# Shaping a minibinder against a DcrB-related protein

The binder covered a surface of this Erwiniaceae DcrB-related protein where a sheet meets a helix, with hydrophobic side chains lying among glutamines and charged residues. All structures and outcomes here were computed, and none was checked by experiment.

Target sequence: MAITLTEGTLTVDQACRDESITLLRFSALSATLVVTRAWDLSATQREGYLAQQLAVVEQRTNHFRMEPSQPAMLGPLPAEEVALTFEQNGATLVQRLLVAELDDHLLVLNFSRATDFDDAALATWQQIKQSFIPRREGELAL

Starting binder: MTDEDRARFEAFAERLLRKVVELRGPPVEPEVRELARDFAEAGDPSDLRLAFAILVSPILNEPR

Structure prediction before any mutation:
């Protein structure tokens, strides 16, 4: 498996689970991207996962607003996307949240700003989603 | 929340906390740890990892 770092690429021959977290700061956009994975979810936990997690967020925040979830794509991979806004400790957050289901985990992209997304931030978000190439793209292609 | 679910959450929260502190610096660490503790004590659904990641985002985006 090839692992891409800021400094280059590693090749790992042993079976492994990527438990890393990617955090990118886009200074020109005043935005962050956080990439996480939810491993080891049971079938019951996976069902309605996004809705259940958002309910917890709503209970713990002020002025929570979200648009209905929409079908989306992470490259060729089907995904679900939500646009949300909330306040926590007087700080406003605006977020685009994308969840893609893989065989053994959920992949989550969280793109956030402290103010509404401008055209440049939205364009970057779309470019990121369109850029995704699955490791087994040929096997998952229609 | 089972002991296994709690351990899974705490491991996830520690990994995310370390990334946040790398980006924002040591002064944010107590704030992130308090948030993680509040989640672990809630006794809510069996998984809270995404909800925690969503609620860490304001700390990442605070003005310096």

The binder had 64 residues and three helices. Helix 1 lay along the target's Glu19, Ile21 and Arg25, and helix 2 touched its Arg60. The following loop and helix 3 ran from the target's Tyr49 and Gln53 to its Phe86 and Leu93. Each mutant was made from the best design so far and compared with it, and swaps were carried forward only where stated.

## 1. L23Y and S46L

Together, L23Y and S46L made the modelled interaction much weaker. The binder's Leu23, in helix 1, had rested against target Leu23 and Arg25, while its loop residue Ser46 hydrogen-bonded to target Gln45. The mutant could not be placed reliably, so the cause remained unclear.

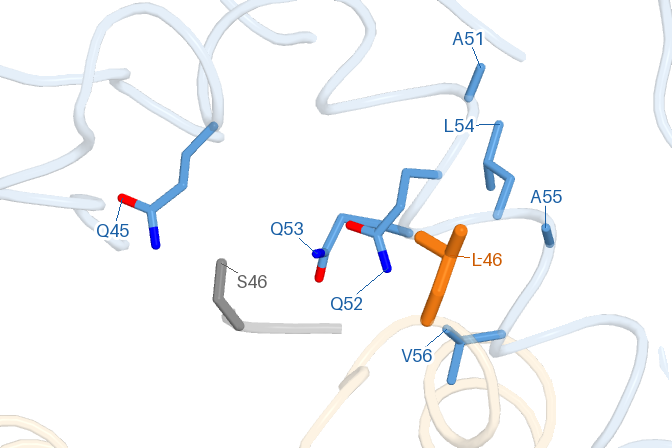
S46L overlaid on the earlier pose near target Gln45 and Gln52, with the old side chain gray, the new one orange and target residues blue. These views use one predicted model apiece and draw its polar contacts as dashes; the text goes by what most predictions agree on, which may be fewer bonds.

## 2. L16F, P45A, R49K and N61Q

Combining L16F, P45A, R49K and N61Q was expected to hurt. The binder's Phe16 added target Val34, and its Gln61 kept the asparagine's partners. However, binder Ala45 lost target Val56, and binder Lys49 lost the hydrogen bond to target Trp39's backbone. These losses may have outweighed the gain.

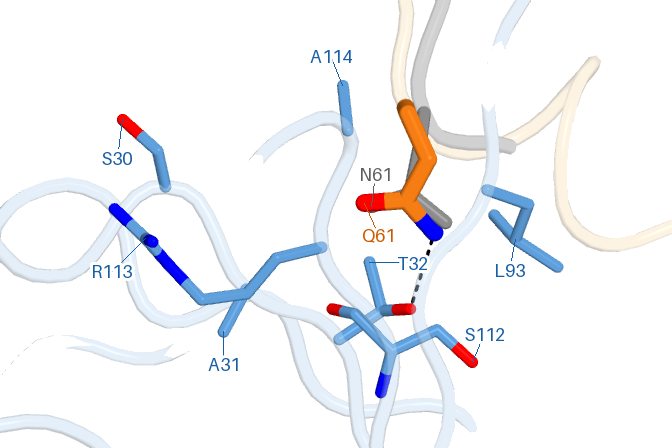
N61Q beside target Thr32, Leu93, Ser112 and Arg113.

## 3. K19Y

K19Y, in helix 1, was predicted to be very damaging. The lysine had lain against target Ile21, whereas the tyrosine met target Leu23. Farther away, binder Leu50 lost its contact with target Leu97 and its backbone hydrogen bond to target Tyr49, suggesting that the ring shifted the binder's seating.

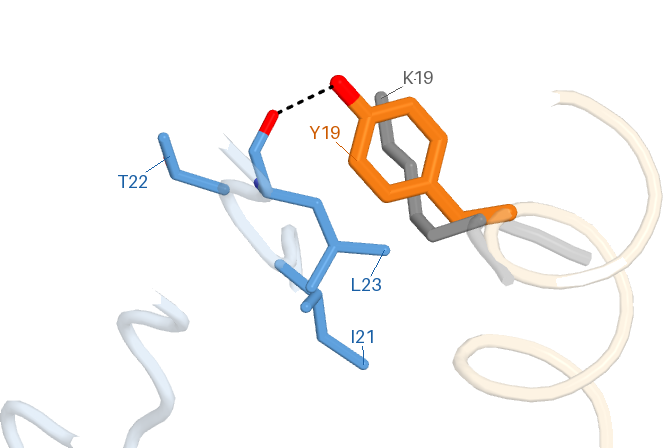
K19Y near target Ile21 and Leu23.

## 4. D38G and F39L

With D38G and F39L in helix 2, the modelled interaction became far weaker. Binder Phe39 had leaned on target Arg60, which binder Asp38 only grazed. No dependable pose emerged. Losing the aromatic face could have mattered, as could glycine's tendency to loosen helices.

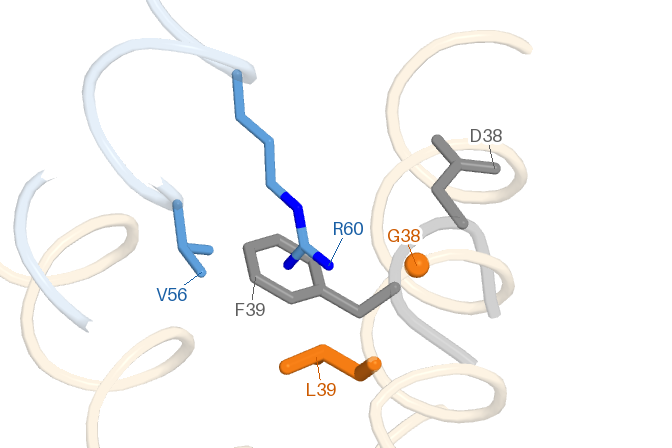
F39L and D38G near target Val56 and Arg60.

## 5. L55V and L60W

The helix 3 swaps L55V and L60W were expected to hurt badly. The shorter valine touched target Val57 instead of Arg60 and Phe86. The tryptophan added contacts with target Val34 and Arg25, but binder Lys19 and Leu23 lost packing, perhaps because the large ring displaced helix 1.

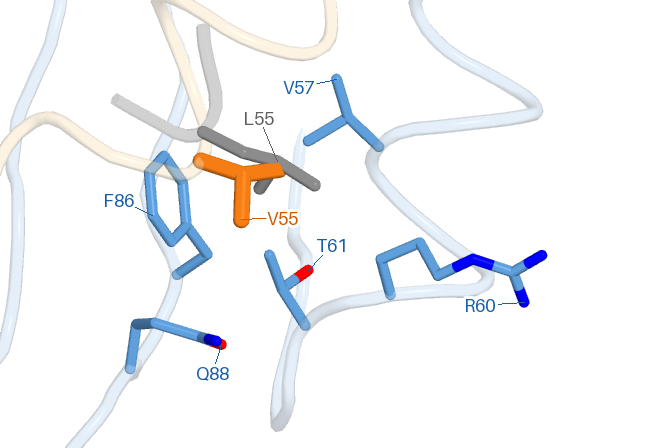
L55V among target Val57, Arg60 and Phe86.

## 6. A51P

A51P, early in helix 3, weakened the modelled interaction. Proline preserved the packing against target Gln53 and Val56, but it has no backbone NH, and the hydrogen bond to Gln53 disappeared. Binder Asp47 also let go of target Tyr49. These losses plausibly explain the decline.

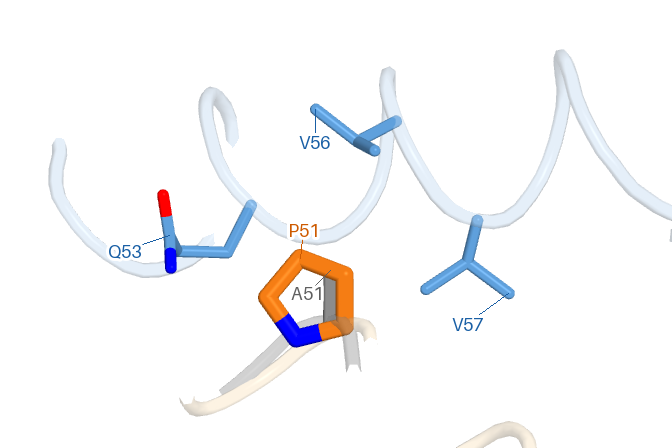
A51P facing target Gln53, Val56 and Val57.

## 7. D47Q

The loop swap D47Q was predicted to be highly damaging. Aspartate had nestled against target Leu41 and Tyr49, hydrogen-bonding to the latter. Glutamine met target Gln52 instead, and the binder's Pro45 and Ser46 lost their contacts. The short, charged side chain probably helped position the whole loop.

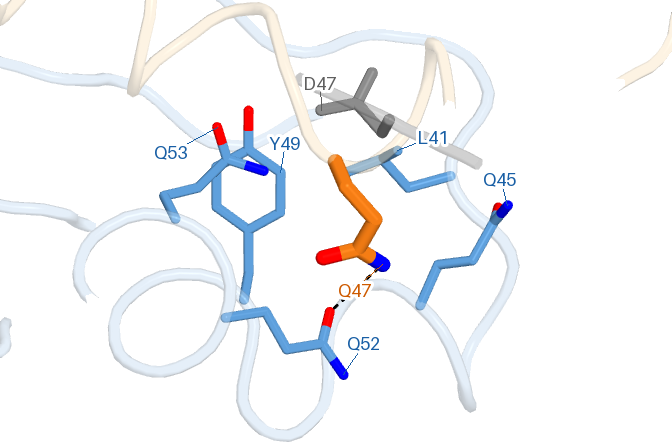
D47Q with target Leu41, Tyr49, Gln52 and Gln53.

## 8. L23D, F39Y, A42G and R49L

The mutant carrying L23D, F39Y, A42G and R49L had a much weaker modelled interaction. The original residues, spread over all three helices, had touched target Leu23, Arg25, Ala38, Trp39 and Arg60. With no trustworthy placement, no single swap could be blamed.

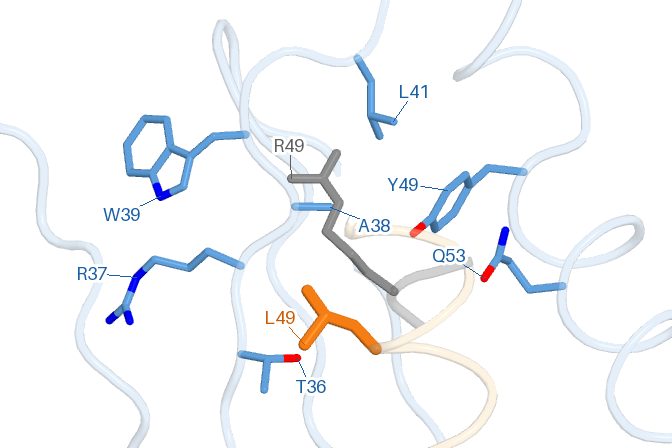
R49L overlaid on the earlier pose near target Ala38 and Trp39.

## 9. A51H

A51H was expected to hurt severely. The alanine had sat against target Gln53 and Val56, and the histidine mutant found no convincing pose. An imidazole ring probably needs more room than the target's helix leaves here.

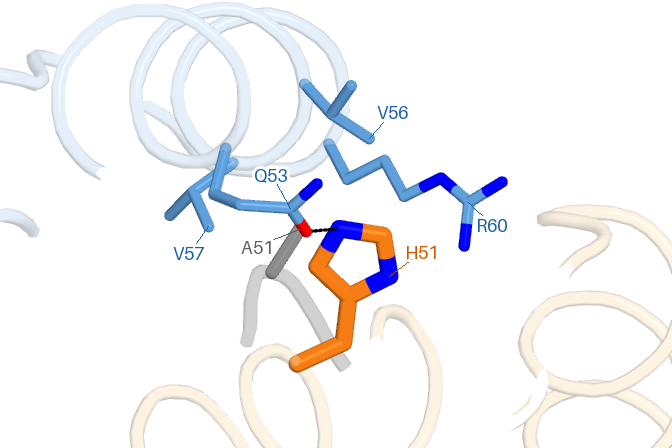
A51H opposite target Gln53, Val56 and Val57.

## 10. L60E and N61G

At the end of helix 3, L60E and N61G were predicted to be very damaging. The leucine had covered target Leu23, while the asparagine hydrogen-bonded to target Thr32 and touched Leu93, Ser112 and Arg113. The new pose was uncertain, but a carboxylate and a glycine seem poorly suited to those roles.

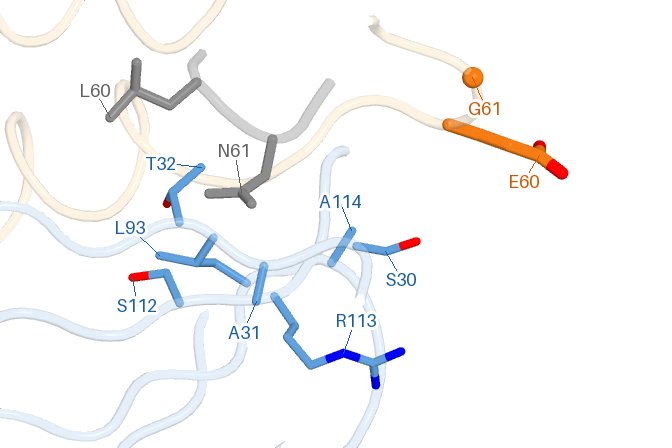
L60E and N61G overlaid on the earlier pose near target Thr32 and Leu93.

## 11. D38A and L50F

The modelled interaction weakened sharply with D38A and L50F. Binder position 38 still only brushed target Arg60. In helix 3, the phenylalanine reached target Ala38 and Leu106 but gave up Leu97 and a backbone hydrogen bond to Tyr49. The rigid ring may have fitted this site less well despite its new neighbours.

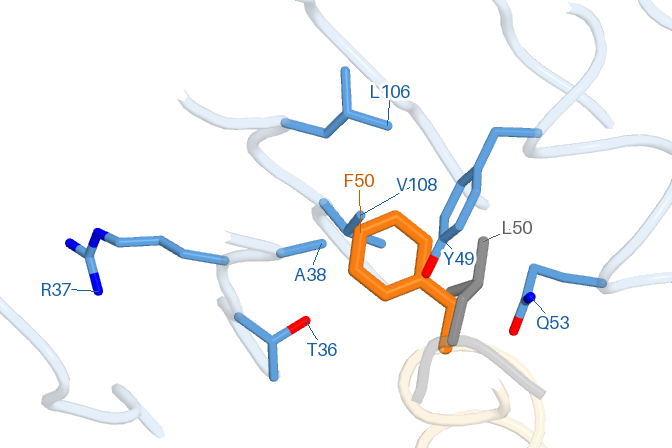
L50F among target Ala38, Tyr49, Leu106 and Val108.

## 12. L23D

On its own, L23D was predicted to be advantageous, and this mutant became the best design so far. The aspartate still touched target Leu23 and replaced packing against target Arg25 with a salt bridge. Another formed between binder Arg8 and target Asp40. Charge pairing likely supplied the benefit, which the accompanying swaps in mutant 8 had apparently masked.

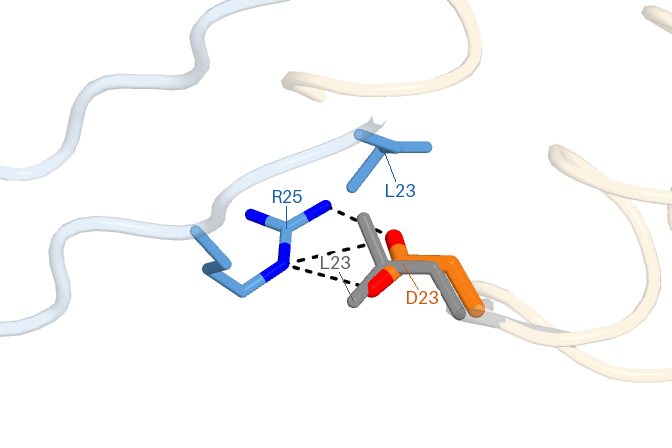
L23D beside target Leu23 and Arg25.

## 13. A51V and I54T

A51V with I54T left the modelled interaction far weaker. Binder Ile54 had contacted the target's hydrophobic Val57, Phe86 and Leu97. No reliable pose was found, but threonine would bring a hydroxyl into that patch, and valine might crowd the spot where alanine had fitted.

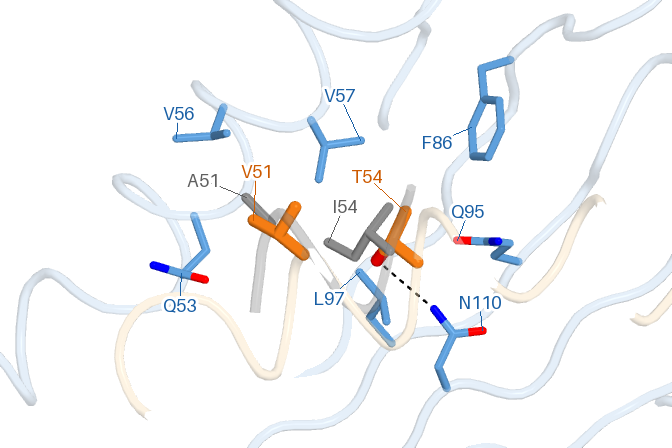
I54T and A51V near target Gln53, Val57, Phe86 and Leu97.

## 14. S46G, L50E, I54F and L60F

Taken together, S46G, L50E, I54F and L60F were expected to hurt greatly. Binder Ser46 had no stable contact at this stage, but the other positions supplied hydrophobic packing along helix 3. The mutant's placement was unresolved. A charge buried near target Tyr49, or crowding by the rings, could have contributed.

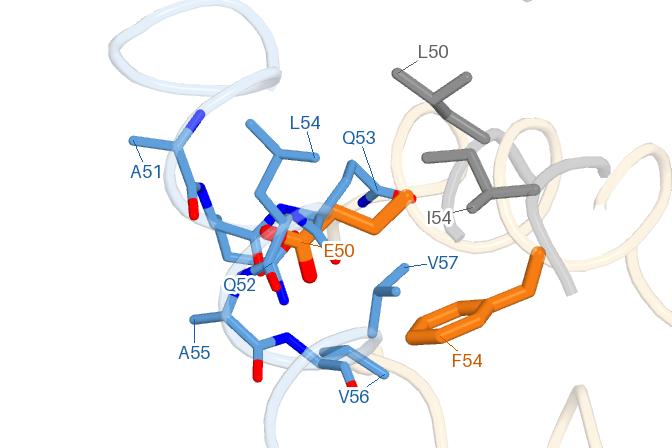
I54F and L50E overlaid on the earlier pose near target Gln53 and Val57.

## 15. R15K, K19D, E31L and D38T

R15K, K19D, E31L and D38T were predicted to be severely damaging as a set. Binder Arg15 had held target Glu19 through a salt bridge and a hydrogen bond, and binder Lys19 had lain across target Ile21 and Leu23. The helix 2 residues made only glancing contacts, so helix 1 seemed the likelier source of trouble, though no credible pose confirmed it.

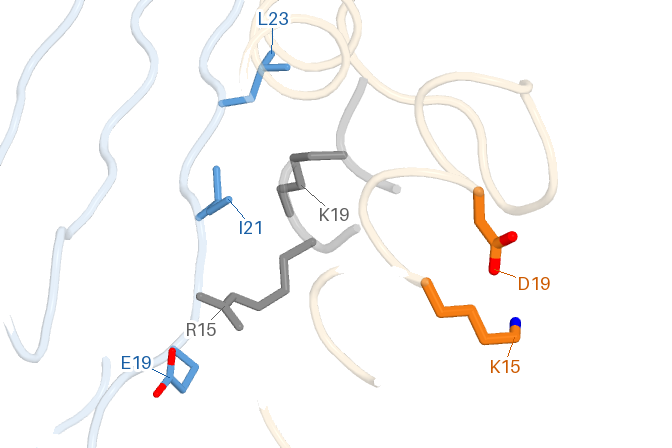
R15K and K19D overlaid on the earlier pose near target Glu19, Ile21 and Leu23.

## 16. L16F and A53V

With L16F and A53V, the modelled interaction grew stronger, and both swaps were kept. The phenylalanine retained target Ile21 and added Val34, as in mutant 2. The alanine had scarcely reached target Asn110, whereas valine packed against it and Val34. Helices 1 and 3 may thus have covered the sheet more fully, though neither swap was tested alone.

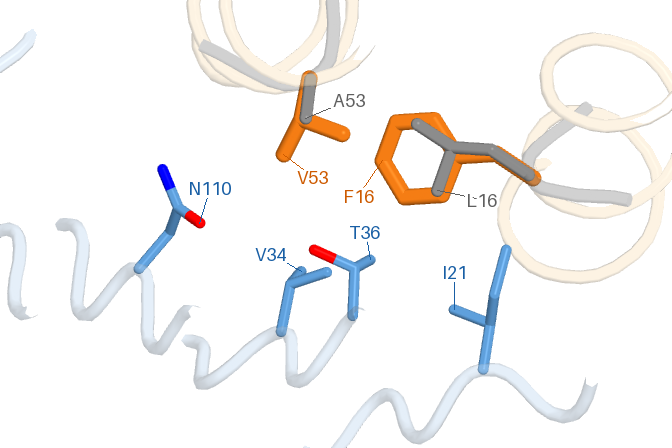
L16F and A53V around target Ile21, Val34 and Asn110.

## 17. D3P, L35I, P45L and L48P

The combination of D3P, L35I, P45L and L48P was expected to help and was carried forward. Binder positions 3 and 35 had no steady contact before or after. In the loop, Leu45 added target Gln53 to Gln52 and Val56, while the new proline left Val56. Binder Asp44 now touched that valine and formed a salt bridge with target Arg60. A resettled loop is a plausible explanation, but the credit cannot be divided.

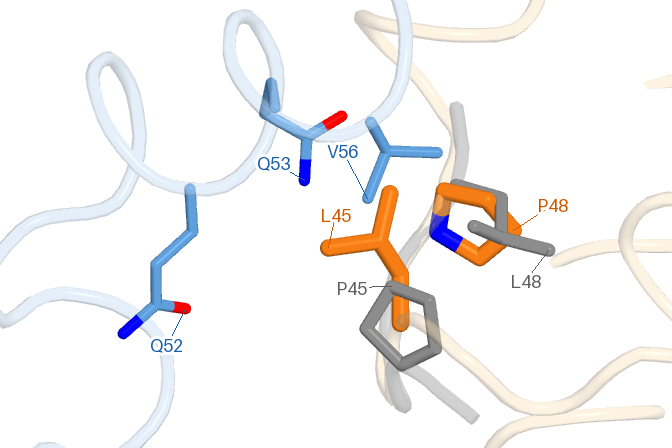
P45L and L48P along target Gln52, Gln53 and Val56.

## The final design and what the target wants

Mutant 17 was the best overall, with a far stronger predicted interaction than the start. It carried D3P, L16F, L23D, L35I, P45L, L48P and A53V.

Final binder: MTPEDRARFEAFAERFLRKVVEDRGPPVEPEVREIARDFAEAGDLSDPRLAFVILVSPILNEPR

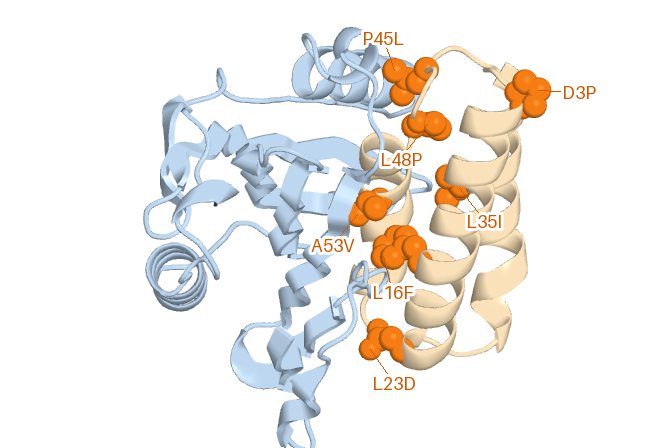
The final complex, with the target pale blue, the binder pale orange and changed side chains as orange spheres.

The predictions favored a closely fitted helix 3 on the binder: aliphatic Leu50, Ile54, Leu55 and Leu60, a small Ala51 with its backbone NH available, and a polar Asn61 facing target Thr32. Of these, only position 51 was tested alone. In the binder's loop, they favored a short acid at 47 beside target Tyr49 and, as part of a group, Leu45 with Pro48.

On helix 1, they favored matching charges, with Asp23 opposite target Arg25 and probably Arg15 opposite target Glu19. Binder Phe16 and Val53 were favored as a pair over the sheet. The predictions argued against tyrosine at binder position 19, glutamine at 47, proline or bulk at 51 and, less certainly, polar or aromatic replacements for the aliphatic residues of helix 3.